Reading an antibody interface with a DUF2442 domain

A loop proline, set between a glycine and a valine with a phenylalanine on either flank, marks this site on a bacterial DUF2442 domain-containing protein. The binder is an antibody Fv.

Target sequence: MPRVVKVEPRADYCLYAKFSDGVEGEVDLSQRLFGPVFEPLREVSLFNQASIDEYGVICWPNGADLAPDALHAQLLAAVSVQR

Starting design: VH: QVQLVQSGAEVKKPGASVKVSCKASGYNFTDFWINWMRQAPGQGLEWMGWIMALPDKTTYADKFQGRVTFTLDTSISTAYMELSRLRSDDTAVYYCARKGDGYRSGGFAKWGQGTLVTVSS VL: DVVMTQSPLSLPVTLGQPASISCRSSQSLLEFLGRSQLHWYLQKPGQSPQLLIYLASNRAWGVPDRFSGSGSGTDFTLKISRVEAEDVGVYYCMQGFDYPITFGQGTKLEIK

Modelled complex:
Amino acid sequence: MPRVVKVEPRADYCLYAKFSDGVEGEVDLSQRLFGPVFEPLREVSLFNQASIDEYGVICWPNGADLAPDALHAQLLAAVSVQR
Amino acid sequence: QVQLVQSGAEVKKPGASVKVSCKASGYNFTDFWINWMRQAPGQGLEWMGWIMALPDKTTYADKFQGRVTFTLDTSISTAYMELSRLRSDDTAVYYCARKGDGYRSGGFAKWGQGTLVTVSS
Amino acid sequence: DVVMTQSPLSLPVTLGQPASISCRSSQSLLEFLGRSQLHWYLQKPGQSPQLLIYLASNRAWGVPDRFSGSGSGTDFTLKISRVEAEDVGVYYCMQGFDYPITFGQGTKLEIK
């Protein structure tokens, strides 16, 4: 399973993430911050508290998290499309 | 040890209001959101909404919008739920709850003991 | 609102036998790049609900390993490998994906 080793909150609800295998990039969450789990992250002070747990998973204090496999696949797809 | 201790049972007349307290201990109160649920006798659970102190934010389920108010007193680590214009179908056990510890927690791991509110004519 | 449908609503079980409870949501509960926001509770007679399973398949702290959860998206299952007397009560699934947070109708487990 891919492990996140670095996360940085960025402007406009974007996150930079880097995996242990070197896959890295930004993910844009701005269109996904709805519902009981993710809507609270619209508060920038909470969004900026993104961290990495002991399993290499990006998470927030309210219990929101991102699936490492899905994030890894998305970042890989983004690289293959860039020119 | 995380605990949520609620105020005692109440009996009210239709048209009155009730205010239920939920006192938290064993954790930093402003780090977690307080959810409110209720359960009518013999029925299932119904979410009423939540409140957080930091950031200062409250969300009510549409069904209760306009009748319910959540407040906090952070100086005594206590959350309150006030329901106004009570009807007989507001008879229920009211619960406060919060999520479990840790970033990958989900669901409500910590619940108060419940407060029975009886609305009778 | 997301409708949570449990089956069965009544579940008589012989002590020591397995039990299975289904929960179906009217919408997918899978977050973007995330987990299914589906949780299971047991409410024993006269008690507050207690969390059993969170995010479809994770056992909450202190929950015996005879309890397991599975499923993703819209279809979820709670299993008890060997029912014990202390497992009696009403089981609820809950979705946390969309406002308002909603619960299933409950499944009453009884020893027969």
């Amino acid at each position: 399973m891919p492990r996140v080793v670095k996360v940085e909150p960025r402007a406009d609800y974007c996150l930079y993430a880097k995996f242990s295998d070197g896959v890295e990039g930004e993910v844009d969450l701005s269109q996904r911050l709805f519902g009981p789990v993710f809507e609270p992250l619209r508060e920038v002070s909470l969004f900026n508290q993104a961290s990495i747990d002991e399993y290499g998973v990006i998470c927030w204090p309210n219990g929101a998290d991102l699936a490492p496999d899905a994030l890894h696949a998305q970042l890989l797809a983004a690289v293959s499309v860039q020119r | 040890q995380v605990q949520l201790v609620q105020s005692g049972a109440e009996v009210k007349k239709p048209g009155a209001s009730v205010k239920v307290s939920c006192k938290a201990s064993g954790y930093n109160f402003t780090d977690f959101w307080i959810n409110w649920m209720r359960q009518a006798p013999g029925q299932g659970l119904e979410w009423m909404g939540w409140i957080m102190a930091l950031p200062d934010k409250t969300t009510y389920a549409d069904k209760f919008q306009g009748r319910v108010t959540f407040t906090l007193d952070t100086s005594i680590s206590t959350a309150y739920m006030e329901l106004s214009r009570l009807r007989s179908d507001d008879t229920a056990v009211y619960y406060c709850a919060r999520k479990g510890d840790g970033y990958r927690s989900g669901g409500f791991a910590k619940w108060g003991q419940g407060t029975l509110v009886t609305v009778s004519s | 609102d997301v409708v949570m449908t449990q089956s069965p609503l009544s579940l008589p079980v012989t002590l020591g036998q397995p039990a299975s409870i289904s929960c179906r949501s009217s919408q997918s509960l899978l977050e973007f790049l995330g987990r299914s926001q589906l949780h299971w509770y047991l409410q024993k007679p006269g008690q507050s609900p207690q969390l059993l399973i969170y995010l479809a398949s994770n056992r909450a702290w202190g929950v015996p390993d005879r309890f397991s959860g599975s499923g993703s998206g819209t279809d979820f299952t709670l299993k008890i490998s060997r029912v014990e007397a202390e497992d009696v009560g009403v089981y609820y699934c809950m979705q946390g994906f969309d406002y308002p947070i909603t619960f299933g109708q409950g499944t009453k487990l009884e020893i027969k």

All structures and outcomes here come from computation, not experiment. Numbering runs sequentially along each chain. Binder residues are labelled heavy or light, and unlabelled residues belong to the target. Each trial is made on, and judged against, the incumbent, the best design so far.

1. Consider light F97L with light Y99N. Does the pair raise, lower or preserve binding? Prediction: lowers it sharply. In CDR-L3, light F97 rests against F34, while light Y99 covers G35 and P36 and hydrogen-bonds to E39. The variant cannot be placed reliably, but two smaller side chains probably cannot cover this stretch as the rings do.

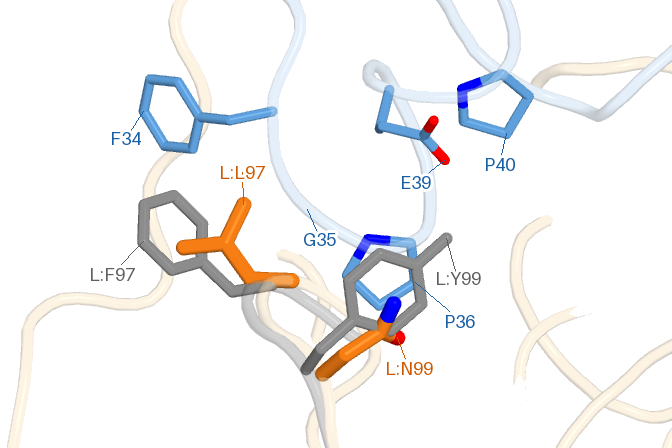
Light Y99N and light F97L overlaid on the earlier pose near F34, P36 and E39, with old side chains gray, new ones orange and target residues blue. These views use one predicted model apiece and draw its polar contacts as dashes; the description keeps to bonds found in a majority of the models.

2. True or false: light E31D with light R35N strengthens binding. Prediction: false; it gets much weaker. In CDR-L1, light E31 lies against F38 and light R35 forms a salt bridge with D65. No dependable arrangement emerges for the variant. Both swaps shorten a side chain, so lost reach is a plausible cause.

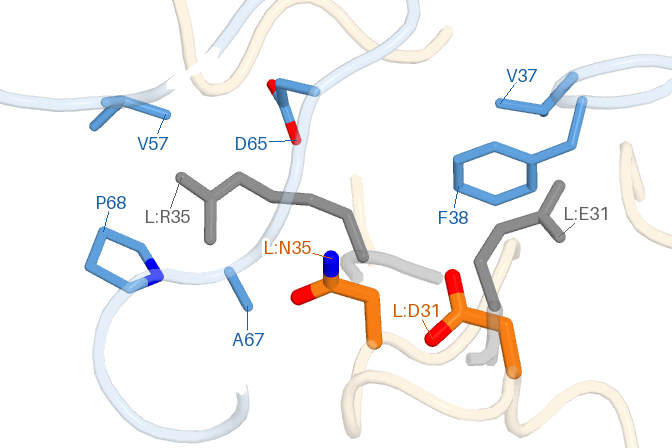
Light R35N and light E31D near F38 and D65.

3. Heavy W33L with light E31I: good idea or bad idea for binding? Prediction: bad idea; binding drops steeply. The swaps remove a broad CDR-H1 ring from P40 and put a branched hydrocarbon in place of the glutamate beside F38. The resulting complex is too uncertain to show which matters more.

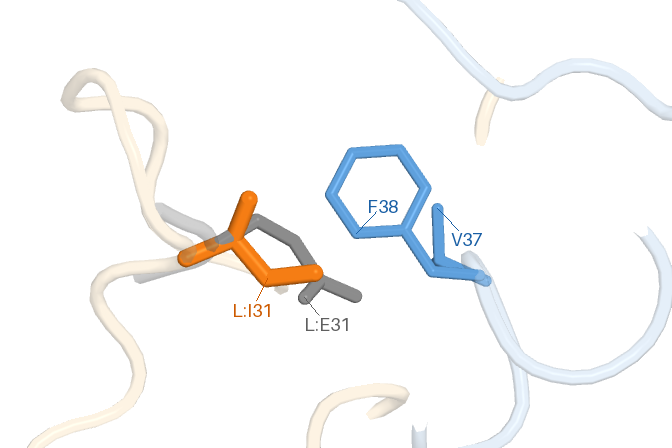
Light E31I beside V37 and F38.

4. Consider heavy W33M with heavy P55I. Does binding rise, fall or hold? Prediction: it rises. Heavy M33 keeps the tryptophan's contact with P40 and adds N62. In CDR-H2, heavy I55 touches E43 as the proline does and also reaches L46, a natural hydrophobic partner. Nearby, heavy M52 meets N62 and heavy L54 meets P61, which heavy Y103 releases. The wider contact may explain the gain, and both swaps enter the incumbent.

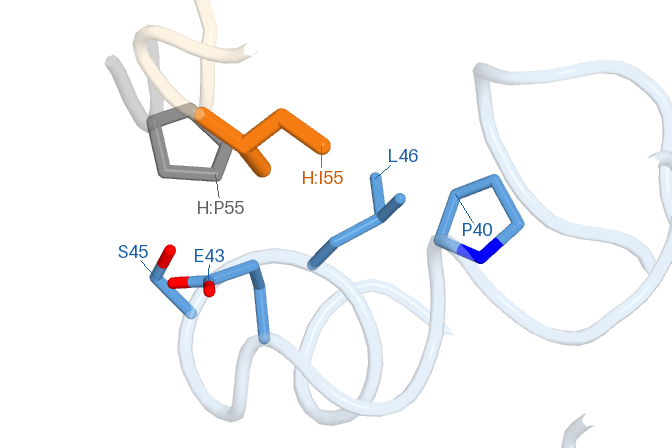
Heavy P55I near E43 and L46.

5. True or false: light Q37V with light Y99V strengthens binding. Prediction: false; it weakens greatly. Light Q37 sits against V37, and light Y99 spans G35, P36 and E39. The variant has no trustworthy placement, though valine clearly offers neither the tyrosine's flat face nor its hydroxyl for E39.

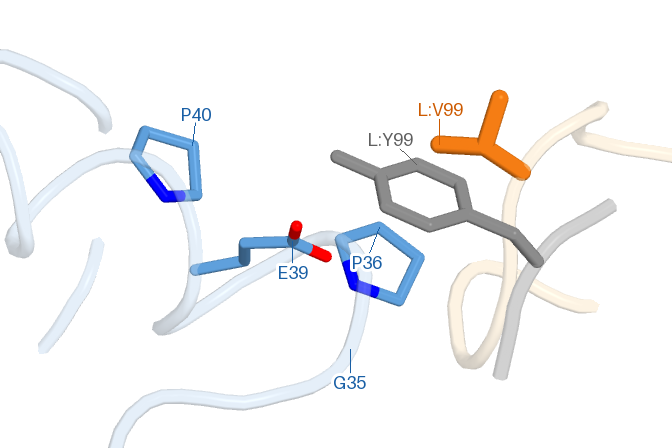
Light Y99V beside G35, P36 and E39.

6. Heavy R104P with light R35F: good idea or bad idea? Prediction: good idea; affinity rises. In the incumbent, both arginines form salt bridges with D65. Afterwards, heavy P104 in CDR-H3 rests on D65, and light F35 lies across D65 and A67. Heavy S105 gains a backbone hydrogen bond to D65, and heavy Y103 picks up D53 and C59. Close packing and that bond appear to outweigh the lost charge pairs. Both swaps are kept.

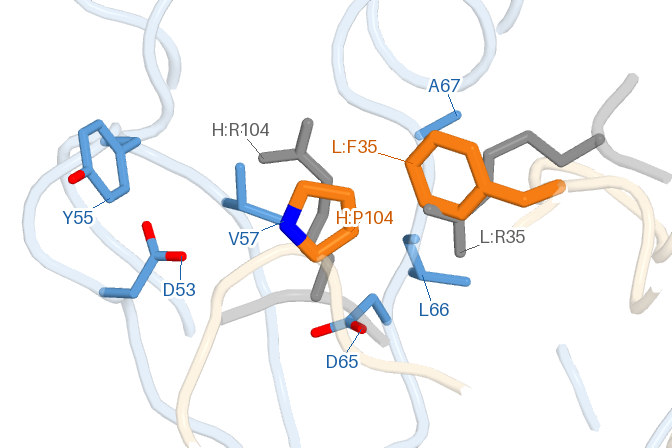
Light R35F and heavy R104P around V57, D65 and A67.

7. Consider heavy Y103L with light G34N. Does the pair raise, lower or preserve binding? Prediction: lowers it greatly. Heavy L103 retains D53 but loses the tyrosine's contact with C59. Light G34 only grazes D65 and A67, whereas the asparagine meets F38, and neighboring light L33 loses Q74. Adding a side chain where glycine has none may disturb CDR-L1.

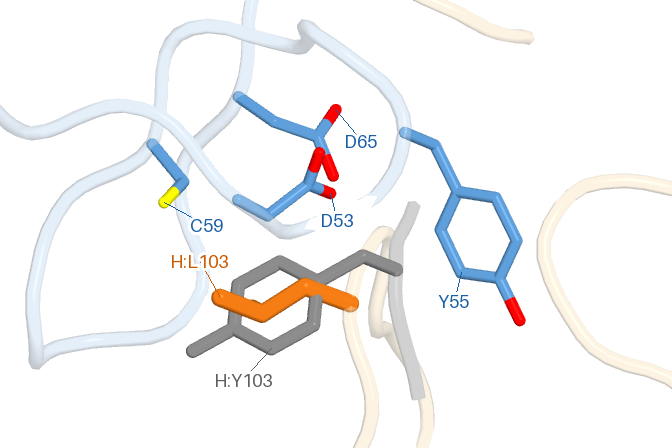
Heavy Y103L near D53 and C59.

8. True or false: light L33M with light F35L strengthens binding. Prediction: false; it becomes far weaker. Light L33 nestles against helix residues A70, L71 and Q74, with a backbone-to-backbone hydrogen bond to A67. Methionine gains L66 but loses Q74 and that bond. Light L35 keeps only A67, and heavy P104 also leaves D65. Being hydrophobic seems insufficient here without the shape to match.

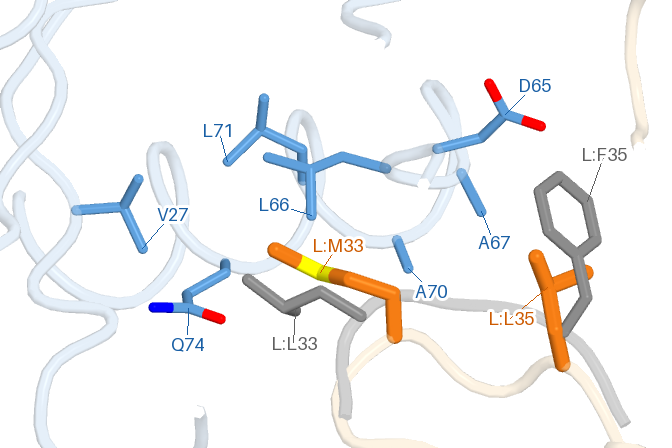
Light L33M and light F35L among D65, A67, L71 and Q74.

9. Light E31D with light G96D: good idea or bad idea? Prediction: bad idea; binding falls a long way. The shorter light D31 nearly loses F38. Light G96 only brushes P36 and V37, while aspartate presses on P36, probably a poor setting for a charge. Heavy Y103 also shifts from D53 and C59 to V57 and D65.

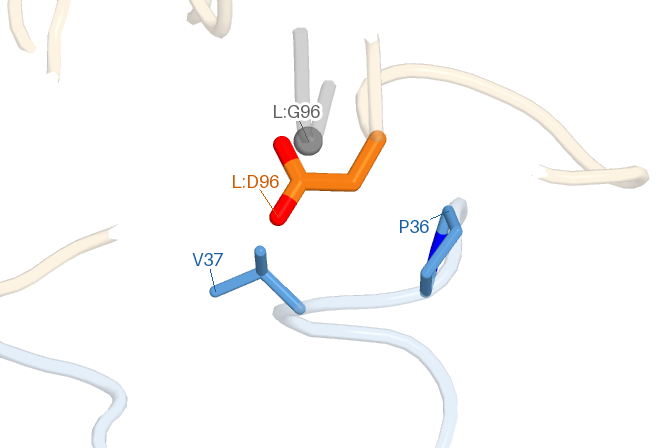
Light G96D beside P36 and V37.

10. Consider heavy F32K with heavy Y103Q. Does binding rise, fall or hold? Prediction: it rises. Heavy position 32 hardly reaches P61 with either side chain. Heavy Q103 keeps D53 and trades C59 for Y55, polar neighbors that may suit an amide. Heavy S105 also gains G63, and light F35 gains L66. Neither swap can be credited alone, and both join the incumbent.

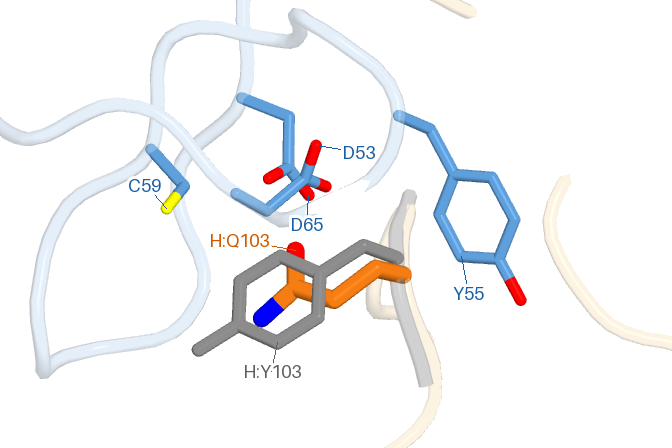
Heavy Y103Q near D53, Y55 and C59.

11. True or false: light L33K with light F35Y strengthens binding. Prediction: false; it weakens severely. Light K33 holds only A70, giving up L71, Q74 and the bond to A67. Light Y35 keeps A67 but loses D65 and L66. A charge probably suits the leucine's largely nonpolar niche badly, and the added hydroxyl may also interfere.

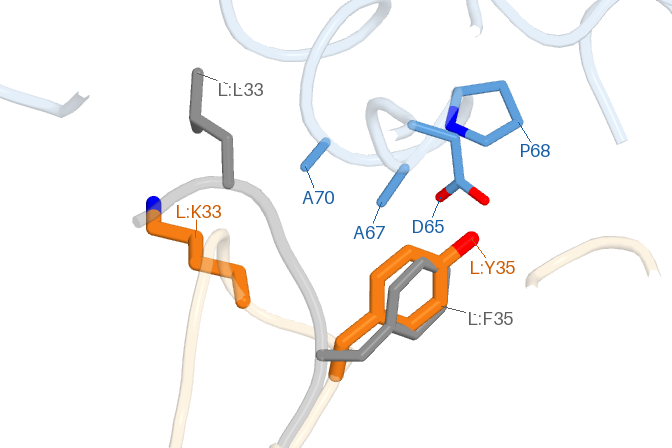
Light L33K and light F35Y near D65, A67 and A70, with the old binder overlaid on the new pose.

12. Heavy M33S with light F35N: good idea or bad idea? Prediction: bad idea; binding drops sharply. Heavy S33 no longer reaches P40. Light N35 hydrogen-bonds to D65 in place of the ring's contact with D65, L66 and A67, while heavy P104 and heavy S105 lose their hold on D65. A new salt bridge from heavy K57 to E39 apparently cannot compensate.

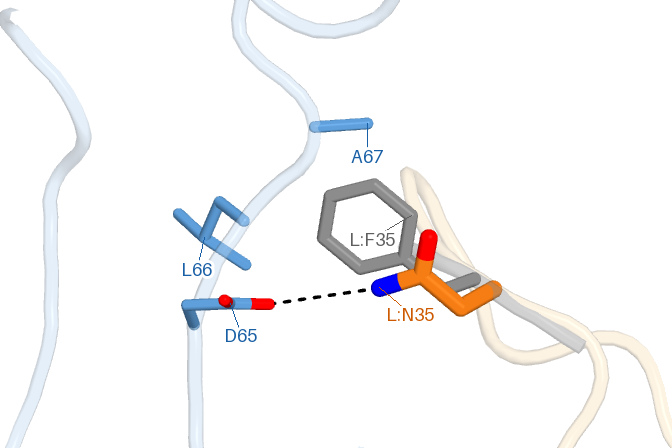
Light F35N beside D65, L66 and A67.

13. Consider light L33R with light Y99T. Does the pair raise, lower or preserve binding? Prediction: lowers it drastically. The swaps replace the leucine facing A70 and L71 with a charged residue and remove the ring over G35 and P36. Disrupting both patches is a likely cause, but no reliable structure of the complex is available to confirm it.

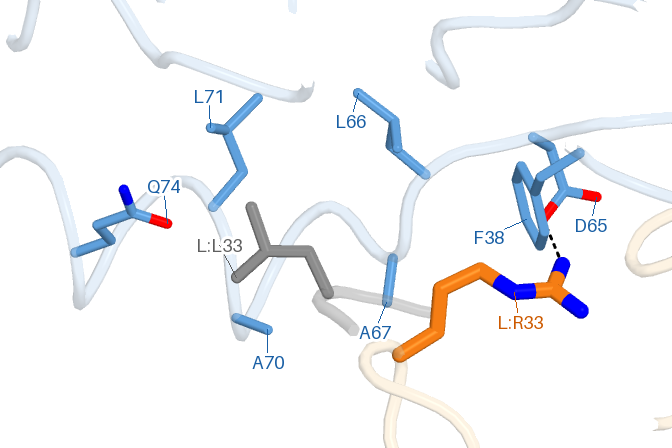
Light L33R near A67, A70, L71 and Q74.

14. True or false: heavy I55V with heavy S105Y strengthens binding. Prediction: false; it gets weaker. Heavy V55 still touches E43 and L46. Heavy Y105 keeps the serine's G63 contact and backbone bond while spreading onto C59 and D65. Heavy M33 does lose P40, but the contacts otherwise leave the decline unexplained.

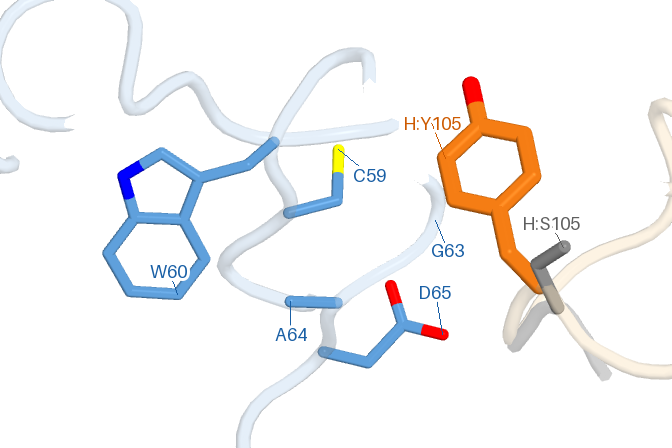
Heavy S105Y near C59, G63 and D65.

15. Heavy S105I with light F32M: good idea or bad idea? Prediction: bad idea; binding drops. Heavy I105 preserves the serine's contacts, though heavy P104 slips off D65. Light F32 lies against L29 and R32, whereas methionine reaches only R32. Giving up the hydrophobic contact with L29 may contribute.

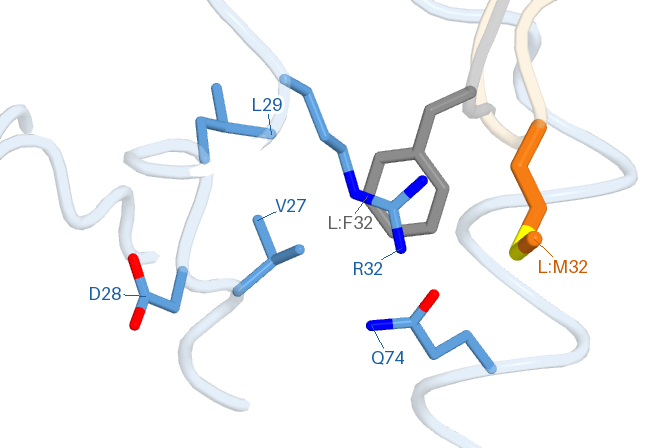
Light F32M beside L29 and R32.

16. Consider heavy L54G with light L33F. Does binding rise, fall or hold? Prediction: it falls. Heavy G54 has no side chain to cover P61. Light F33 keeps the A67 bond, leaves A70 and extends to V27, L29 and R32. Meanwhile light F32 loses L29 and light F35 loses L66, suggesting that the new ring crowds its neighbors.

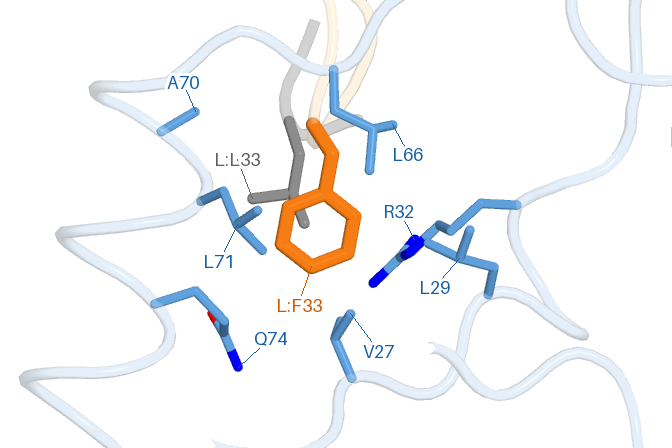
Light L33F among V27, L29, R32 and L71.

17. True or false: heavy W50S with light G96R strengthens binding. Prediction: false; it weakens. Heavy W50 leans on P40, a typical pairing of aromatic ring and proline, and serine makes no lasting contact. Light R96 presses on nonpolar V37, which glycine only skims. Heavy I55 and heavy K57 move onto P40, seemingly without making up the difference.

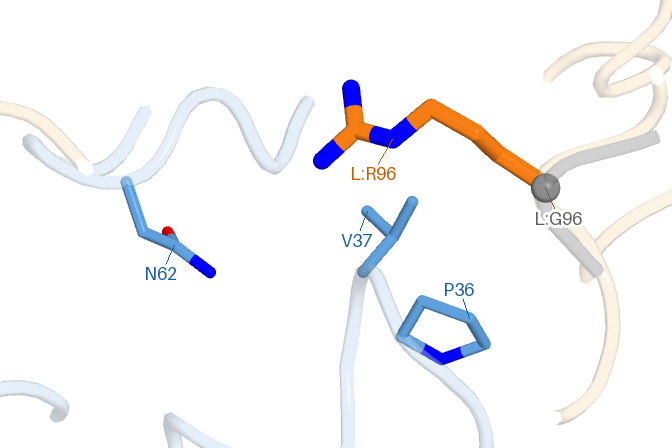
Light G96R near P36, V37 and N62.

18. Light L33W with light G96R: good idea or bad idea? Prediction: bad idea; binding declines. Light W33 retains the A67 bond and exchanges A70 for V27, L29 and L66, while light R96 again meets V37. However, light F32 loses L29, light F97 loses F34 and heavy P104 loses D65. The added bulk may displace existing contacts.

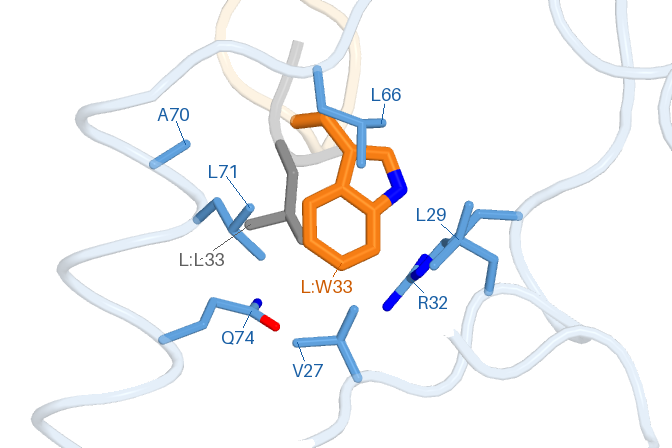
Light L33W among V27, L29, L66 and L71.

The best design overall comes from trial 10 and carries heavy F32K, heavy W33M, heavy P55I, heavy Y103Q, heavy R104P and light R35F. It is predicted to bind far better than the start, with moderate confidence in the modelled interface.

Final design: VH: QVQLVQSGAEVKKPGASVKVSCKASGYNFTDKMINWMRQAPGQGLEWMGWIMALIDKTTYADKFQGRVTFTLDTSISTAYMELSRLRSDDTAVYYCARKGDGQPSGGFAKWGQGTLVTVSS VL: DVVMTQSPLSLPVTLGQPASISCRSSQSLLEFLGFSQLHWYLQKPGQSPQLLIYLASNRAWGVPDRFSGSGSGTDFTLKISRVEAEDVGVYYCMQGFDYPITFGQGTKLEIK

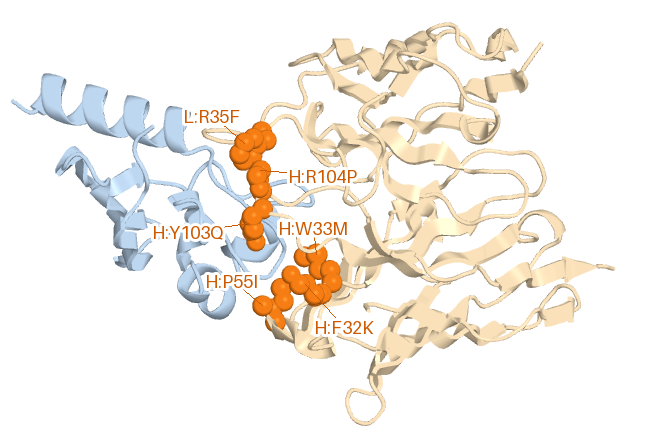
The final complex, with the target pale blue, the binder pale orange and side chains that differ from the start as orange spheres.

What does this target want? Every swap comes paired, so preferences at single positions are inferences. Along F34 to P40, the predictions favor rings at light F97, light Y99 and heavy W50, supported by light E31, light Q37 and heavy M33. Near L29 and the helix bearing L71, they favor aromatic light F32 and medium-sized, nonpolar light L33 with its backbone bond to A67.

Around D65, they prefer light F35, heavy P104 and a small heavy S105 to a pair of salt-bridging arginines. Hydrophobic heavy L54 and heavy I55 cover P61 and L46, and polar heavy Q103 meets D53 and Y55. The predictions argue against shrinking the rings at light 97, light 99 and heavy 50, adding charge or bulk at light 33, enlarging heavy 105, and replacing the glycines at light 34 and light 96.